Mutating a nanobody against a halobacterial L-rhamnose mutarotase

The starting design was a 124-residue nanobody, modelled with all three CDR loops against L-rhamnose mutarotase from Halobacteria. Every structure and binding outcome here was computed, not measured.

Target sequence: MARIAFHLEIADGQREAYREAHEDVPEWLEEAYLDSDAGLETYSVFEQDGHVFGFMELEDPEAIEEVMETSDAQARWAEQMDGITVDDDSDQWMDEVYRMI

Starting nanobody: EVQLVESGGGLVKPGGSLRLSCAASGFTISRNIMAWFRQAPGKEREFVSAISRLGAIHYADSVKGRFTISRDNAKNSLYLQMNSLRAEDTAVYYCAAIQNIFIPVTDPEGWSYWGQGTLVTVSS

This is the structural model for those sequences.
Amino acid sequence: MARIAFHLEIADGQREAYREAHEDVPEWLEEAYLDSDAGLETYSVFEQDGHVFGFMELEDPEAIEEVMETSDAQARWAEQMDGITVDDDSDQWMDEVYRMI
Amino acid sequence: EVQLVESGGGLVKPGGSLRLSCAASGFTISRNIMAWFRQAPGKEREFVSAISRLGAIHYADSVKGRFTISRDNAKNSLYLQMNSLRAEDTAVYYCAAIQNIFIPVTDPEGWSYWGQGTLVTVSS
Repeated sequence: MARIAFHLEIADGQREAYREAHEDVPEWLEEAYLDSDAGLETYSVFEQDGHVFGFMELEDPEAIEEVMETSDAQARWAEQMDGITVDDDSDQWMDEVYRMI
Repeated sequence: EVQLVESGGGLVKPGGSLRLSCAASGFTISRNIMAWFRQAPGKEREFVSAISRLGAIHYADSVKGRFTISRDNAKNSLYLQMNSLRAEDTAVYYCAAIQNIFIPVTDPEGWSYWGQGTLVTVSS
């Protein structure tokens, strides 16, 4: 079971828009992640002061990366999020520096 | 400053092979999504292949099974091995870098940095 985490920034003035978009995440987006071969067990997204941290527990990081990068569902969601998050942010995947359990 | 420098283009007969290289400086390719695009005369730039930080590899349908993307993290370099080349593969090939992990890799508008390109000509 792998653990992966990412960081992104919300565009200036868009915190409420970001939160509103996640109040009713479409089933077609959730299904794309859950129906993948990634073995997704947990996916949580946290926000404070315009900084977003996502955390996943899953079996295959390459499979979830494929969903995020090539699926029609993710492309559709990315269009809805246009202007809400900062684009052109490099190095968004984070290193795991400690695991207790 | 980010720099991407492609090399390895040339003239080759149909059925031949070429290996393209892209030397990167100013960032670490292993921590970012890297891609190859190509542009034929009079056409829009089109996606060829990408390799992502967690190991996902993508190919355009037109090159799948013939092209292989790879990287050498020690040399900070990206490669494209092109086999069974066809006339329709004739194009300027570009190395591209730095894409948001939530934006489709096939969209050229989502990439921040581009090399100057290397010409591949497939002709008898």

Numbering is sequential along each chain, with no antibody scheme. In CDR1, Arg31 formed salt bridges with target Asp91 and Asp95, and Ile33 rested on target Glu69. In CDR2, Ser52 and His58 hydrogen-bonded to that same glutamate, Arg53 lay against target Trp93, and Leu54 met target Pro61 and Glu65. In CDR3, Ile101 and Phe102 together covered target Phe6, Leu8, Met68, Gln92 and Trp93, while Val105 made a main-chain hydrogen bond with target Glu69. Each mutant was built on and compared with the best design so far, called the parent sequence.

Asn100→Arg was predicted to bind more loosely than the parent sequence. This CDR3 asparagine had only grazed target Asp87 and Gln92. Arginine could in principle pair with the aspartate, but the mutant could not be placed reliably on the target, leaving no contacts to explain the result.

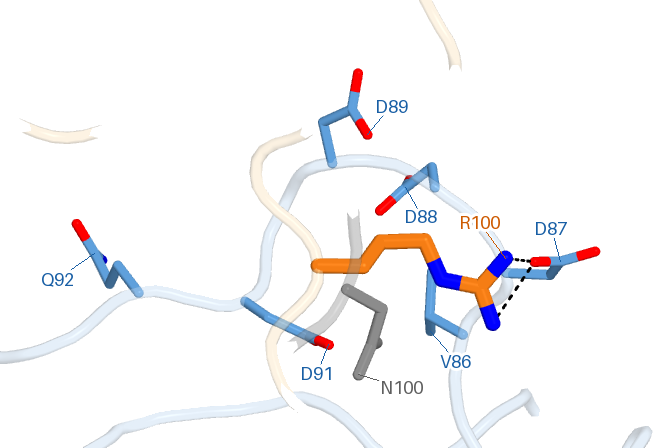
Asn100→Arg near target Asp87, Asp91 and Gln92, with the old side chain gray, the new one orange and target residues blue. Throughout, dashed lines are the polar contacts of just the one model drawn; the text counts only contacts that most of the models share.

For Arg53→Phe, the computed interface was far worse than that of the parent sequence. Binder Arg53 had leaned on target Trp93, and the mutant had no dependable binding position. A ring can suit a tryptophan neighbour, but removing a positive charge may have been costly on such an acidic surface.

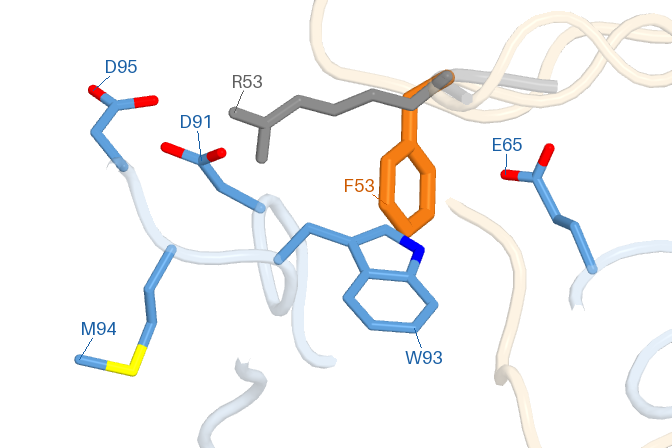
Arg53→Phe laid onto the earlier design's pose, beside target Glu65, Asp91, Trp93 and Asp95.

Carrying Phe102→Tyr, the nanobody was expected to be a much weaker binder than the parent sequence. The phenylalanine had nestled against target Phe6, Leu8 and Met68, whereas the mutant gave no convincing complex. Tyrosine adds only a hydroxyl, so one plausible reading is that this greasy patch tolerated a polar group poorly.

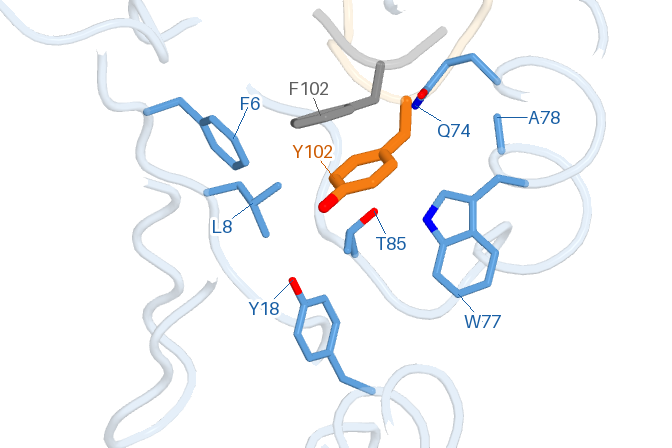
Phe102→Tyr among target Phe6, Leu8, Tyr18, Gln74 and Trp77.

Leu54→Ile left predicted binding far looser than in the parent sequence. Leucine had touched target Pro61 and Glu65, and with isoleucine the nanobody's placement became uncertain. The two residues share a size and differ in branching, so shape near the backbone may have mattered.

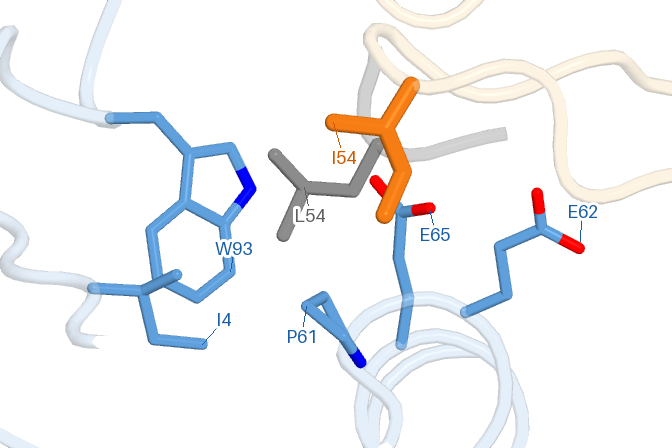
Leu54→Ile overlaid on the earlier design's pose, with target Ile4, Pro61, Glu65 and Trp93.

The modelled interface for Leu54→Phe/Gln99→Lys was better than that of the parent sequence, and both mutations were carried forward. Binder Phe54 kept the contacts with target Pro61 and Glu65, reached target Ile4 and Trp93, and hydrogen-bonded to Glu65 through its backbone. In CDR3, Gln99 had lacked a steady partner, while Lys99 brushed target Glu69 and Gln92. The larger ring probably filled a hydrophobic space, and the lysine may have suited the acidic surroundings, but their contributions were not separated.

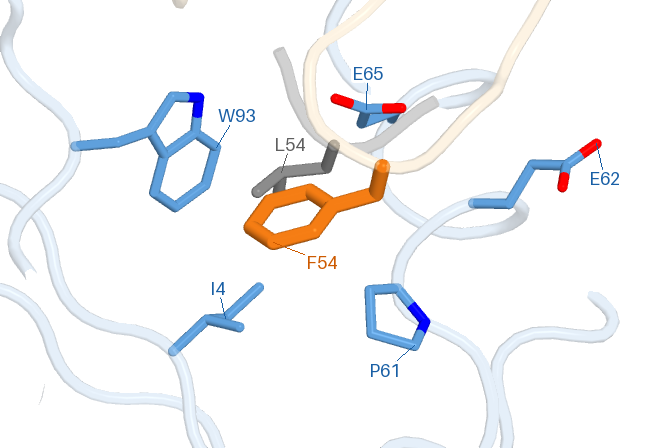
Leu54→Phe with target Ile4, Pro61, Glu62, Glu65 and Trp93.

With Ser52→His, the nanobody was predicted to bind much more weakly than the parent sequence. The serine had sat against target Glu65 and hydrogen-bonded to target Glu69. No reliable arrangement emerged for the mutant, perhaps because an imidazole ring was too bulky so close to the target helix.

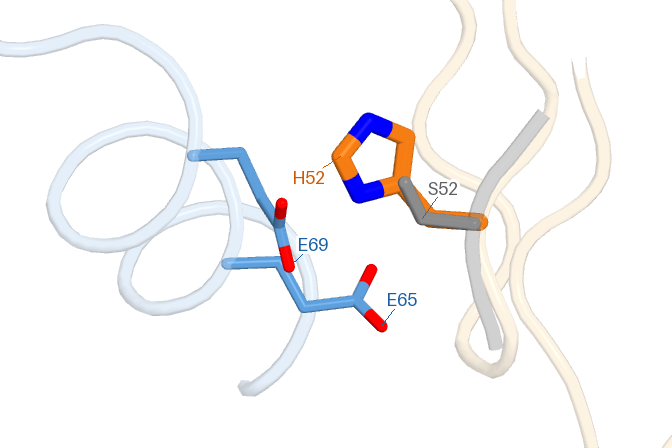
Ser52→His beside target Glu65 and Glu69.

Ala56→Leu/Ser112→Arg gave looser computed binding than the parent sequence. In CDR3, Arg112 added a salt bridge to target Asp89, which serine had simply touched. In CDR2, Leu56 kept contact with target Glu66 but lost alanine's packing and backbone hydrogen bond with target Glu65. Binder Ser52 also lost its contacts, and binder Arg53 traded its backbone bond to Glu65 for a salt bridge. Disturbing CDR2 may have outweighed the new charge pairs.

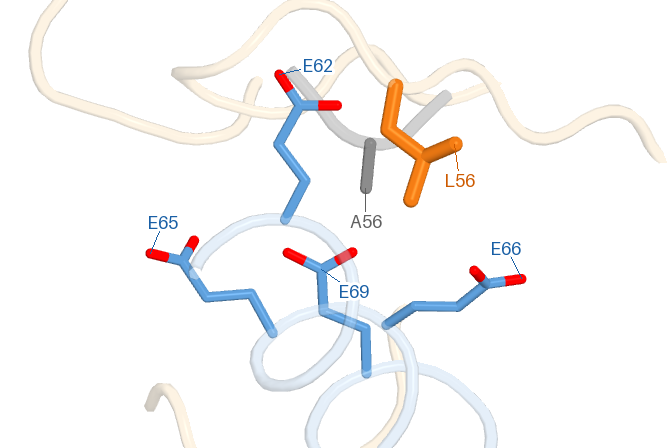
Ala56→Leu next to target Glu62, Glu65, Glu66 and Glu69.

For Phe54→Asn, the predicted interface was worse than that of the parent sequence. Asparagine touched target Glu62 and hydrogen-bonded to target Glu65, but gave up the ring's contacts with target Ile4, Pro61 and Trp93. Binder Arg53 also switched a salt bridge from target Asp95 to Glu65. A small polar side chain apparently could not replace the hydrophobic coverage.

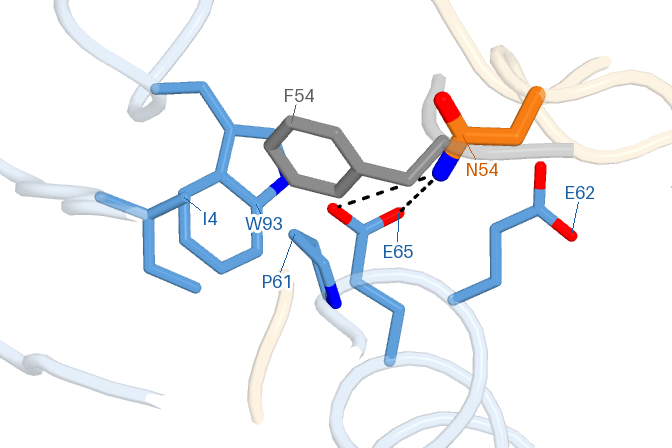
Phe54→Asn among target Ile4, Pro61, Glu62, Glu65 and Trp93.

Carrying Arg53→Leu, the nanobody was modelled as a weaker binder than the parent sequence. Leucine preserved the backbone hydrogen bond to target Glu65 and the contact with target Trp93, but not the salt bridges that arginine made in this parent with target Asp91 and Asp95. Binder Asn32 gained a hydrogen bond to Asp91, seemingly too little to make up for the missing charge.

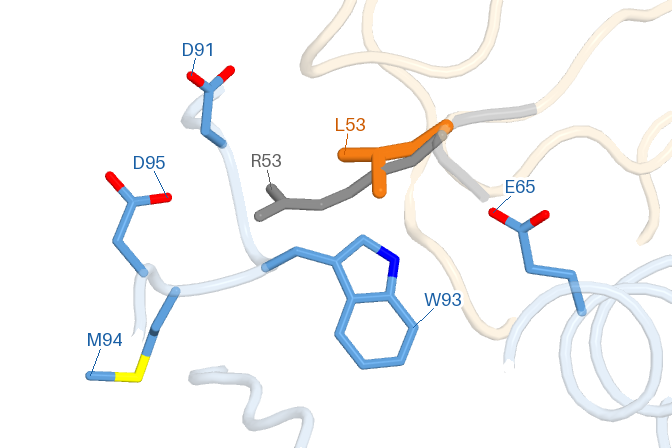
Arg53→Leu with target Glu65, Asp91, Trp93 and Asp95.

Ile33→Lys was predicted to bind more tightly than the parent sequence and was kept. Both side chains rested on target Glu69, but lysine brought a complementary charge, a likely reason for the gain. Elsewhere, binder Asn32 picked up a hydrogen bond to target Asp91, and binder Lys99 settled against target Asp89 and bonded to its backbone.

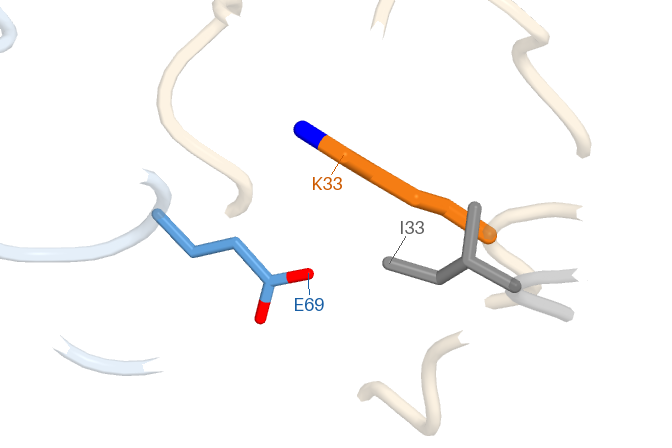
Ile33→Lys beside target Glu69.

The computed interface for Asn100→Arg, tried again in this newer background, was worse than that of the parent sequence. Where asparagine had only skimmed target Gln92, arginine spread along the target's acidic loop, forming salt bridges with Asp87 and Asp91 and a hydrogen bond to the Asp88 backbone. Binder Lys33 and Lys99 gained salt bridges too. However, binder Arg31 and Asn32 lost their bonds to target Asp91, and binder Arg53 lost its backbone bond to target Glu65. The new arginine may have competed for an aspartate that was already well served.

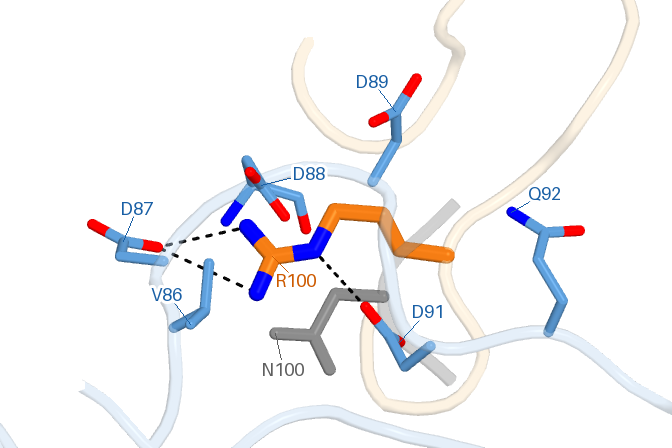
Asn100→Arg along target Asp87, Asp88, Asp89, Asp91 and Gln92.

With Gly110→Lys, the nanobody was expected to be a stronger binder than the parent sequence, and the mutation was retained. Neither residue at this CDR3 position made a consistent target contact, so the contacts do not explain the gain. Longer-range attraction to the acidic target is one possibility.

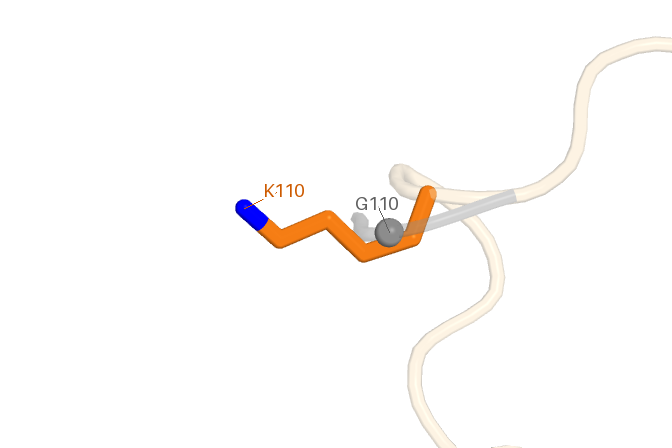
Gly110→Lys, with no target residue close enough to be drawn.

Arg53→Tyr/Ile101→Leu came out looser than the parent sequence in the prediction. Tyrosine still met target Trp93 and Glu65 but lacked the salt bridge to target Asp95. Leucine lost isoleucine's contact with target Met68, and its backbone hydrogen bond moved from target Gln92 to Asp91. Binder Arg31 and Lys99 both lost salt bridges to that aspartate. Either mutation could have been responsible.

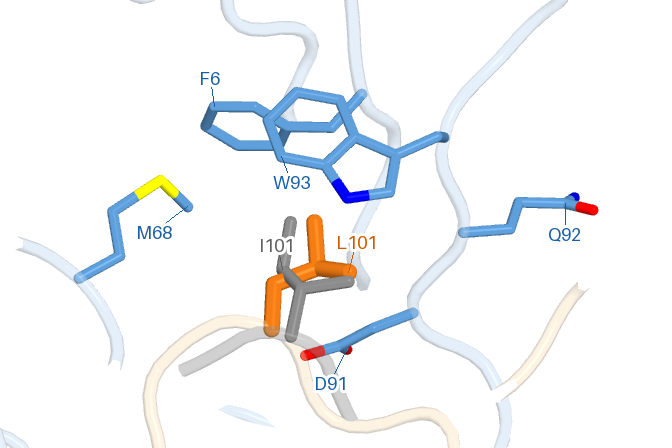
Ile101→Leu among target Phe6, Met68, Asp91, Gln92 and Trp93.

For His58→Ser/Ser112→Lys, the modelled interface was better than that of the parent sequence, and both mutations were carried forward. Histidine had contacted target Glu66 and Thr70 and hydrogen-bonded to target Glu69, whereas Ser58 scarcely reached Thr70. Binder position 112, without a steady partner in this parent, gained a salt bridge to target Asp89. That bridge may have helped, although Arg112 had formed one in an unsuccessful pair and neither mutation here was tested alone.

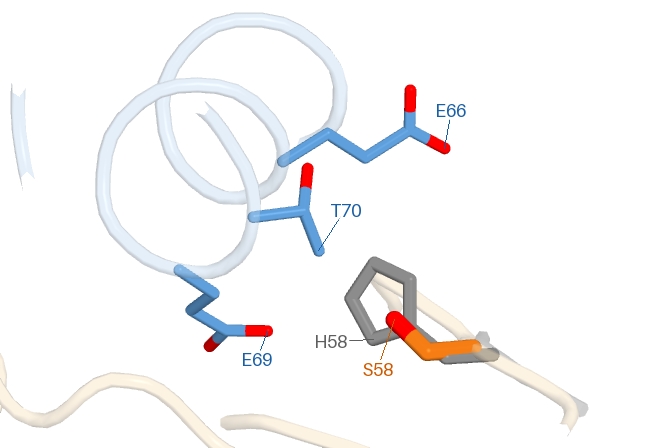
His58→Ser near target Glu66, Glu69 and Thr70.

Carrying Lys33→Tyr/Phe102→Leu, the nanobody was predicted to be a far weaker binder than the parent sequence. Binder Lys33 had by now formed a salt bridge with target Glu69, and the tyrosine instead hydrogen-bonded to target Trp93. Binder Leu102 kept none of the ring's contacts with target Phe6, Leu8 and Met68, and binder Arg31 and Lys99 lost bonds to the target's acidic loop. Giving up a charge pair and a hydrophobic anchor together probably accounted for the large drop.

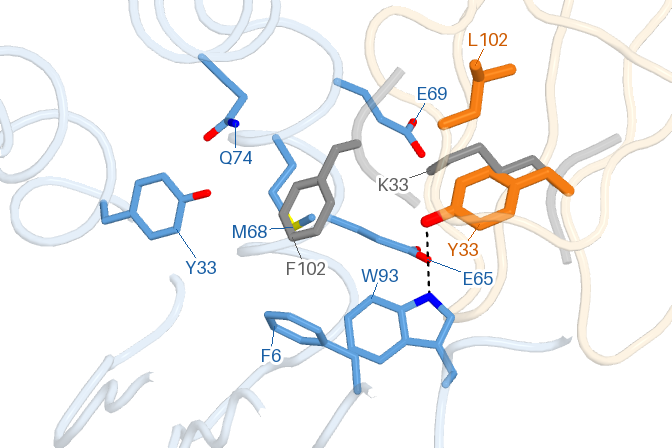
Binder Lys33→Tyr/Phe102→Leu with target Phe6, Met68, Glu69 and Trp93.

Ile103→Glu made computed binding far looser than in the parent sequence. This CDR3 isoleucine had only light contact with target Met68 and Glu69, while the glutamate ended up near target Asp87. Binder Arg31 and Lys99 also lost hydrogen bonds to the target backbone. Repulsion between like charges is a likely cause, even at a position that had seemed to contribute little.

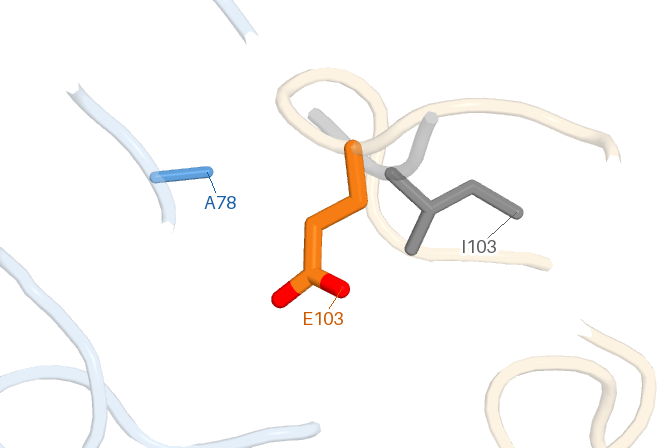
Ile103→Glu with target Ala78.

The predicted interface for Arg31→Lys/Arg53→Tyr was worse than that of the parent sequence. Binder Lys31 kept the salt bridge to target Asp95, but lost the one to target Asp91 and the hydrogen bond to the target Trp93 backbone. Binder Tyr53 again lacked arginine's bridge to Asp95. Arginine's broad guanidinium group can engage several partners at once, which may be why these replacements together fell short.

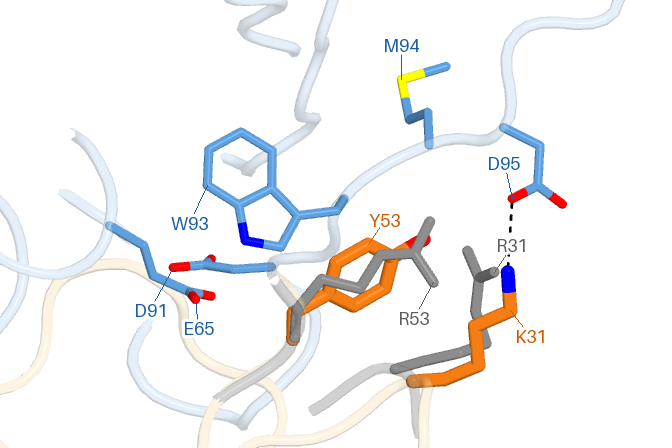
Arg31→Lys/Arg53→Tyr facing target Glu65, Asp91, Trp93 and Asp95.

With Asn32→Tyr/Ser52→Ala, the nanobody was expected to bind much more weakly than the parent sequence. Tyrosine lost asparagine's hydrogen bond to target Asp91 and merely grazed target Asp89. Alanine still fitted against target Glu65 and Glu69 but had no hydroxyl to bond with the latter. Some contacts appeared elsewhere, but binder Val105 lost its main-chain bond to Glu69 and binder Lys112 its bridge to Asp89. The two small polar residues may have helped hold the loops in register.

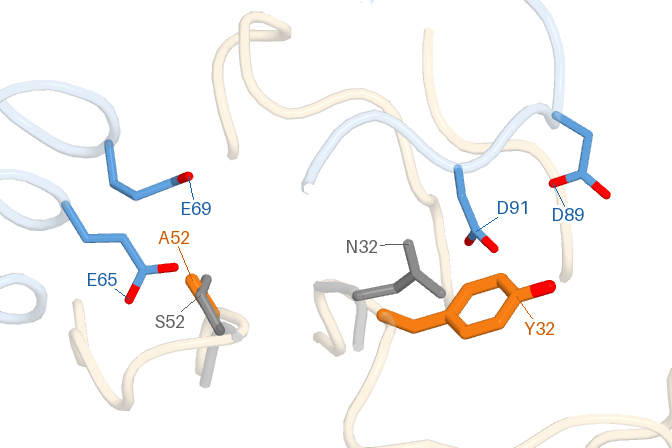
Asn32→Tyr/Ser52→Ala with target Glu65, Glu69, Asp89 and Asp91.

The best design overall carried Ile33→Lys/Leu54→Phe/His58→Ser/Gln99→Lys/Gly110→Lys/Ser112→Lys. Its predicted binding was far better than that of the starting design, and its interface was modelled with confidence.

Final nanobody: EVQLVESGGGLVKPGGSLRLSCAASGFTISRNKMAWFRQAPGKEREFVSAISRFGAISYADSVKGRFTISRDNAKNSLYLQMNSLRAEDTAVYYCAAIKNIFIPVTDPEKWKYWGQGTLVTVSS

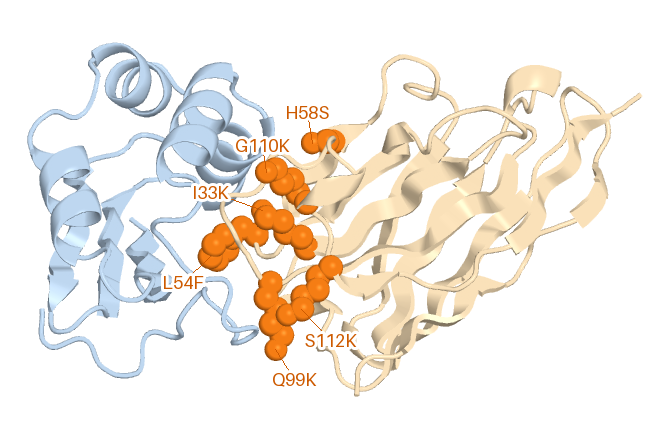
The whole final complex, with the target pale blue, the binder pale orange and side chains that differ from the start as orange spheres.

Against this target, the predictions favored hydrophobic anchors surrounded by positive charge. The binder's anchors were Phe102 on target Phe6, Leu8 and Met68, Ile101 beside it, and Phe54 on target Ile4, Pro61 and Trp93. Around them, binder Arg31 and Arg53 engaged target Asp95, binder Arg31 and Lys99 engaged target Asp91, binder Lys33 paired with target Glu69, and binder Lys112 with target Asp89. The models also favored keeping binder Ser52 and Ala56 small against the target helix, and binder Asn32 bonded to target Asp91, though the evidence for positions 31, 32, 56, 99, 101 and 112 came only from paired mutations.

The predictions argued against an acidic residue at binder position 103, an uncharged one at 53, bulk at 52, tyrosine at 102, and isoleucine or asparagine at 54. Positive charge also needed the right location: arginine at 100 fared worse in both backgrounds, even when it made salt bridges of its own.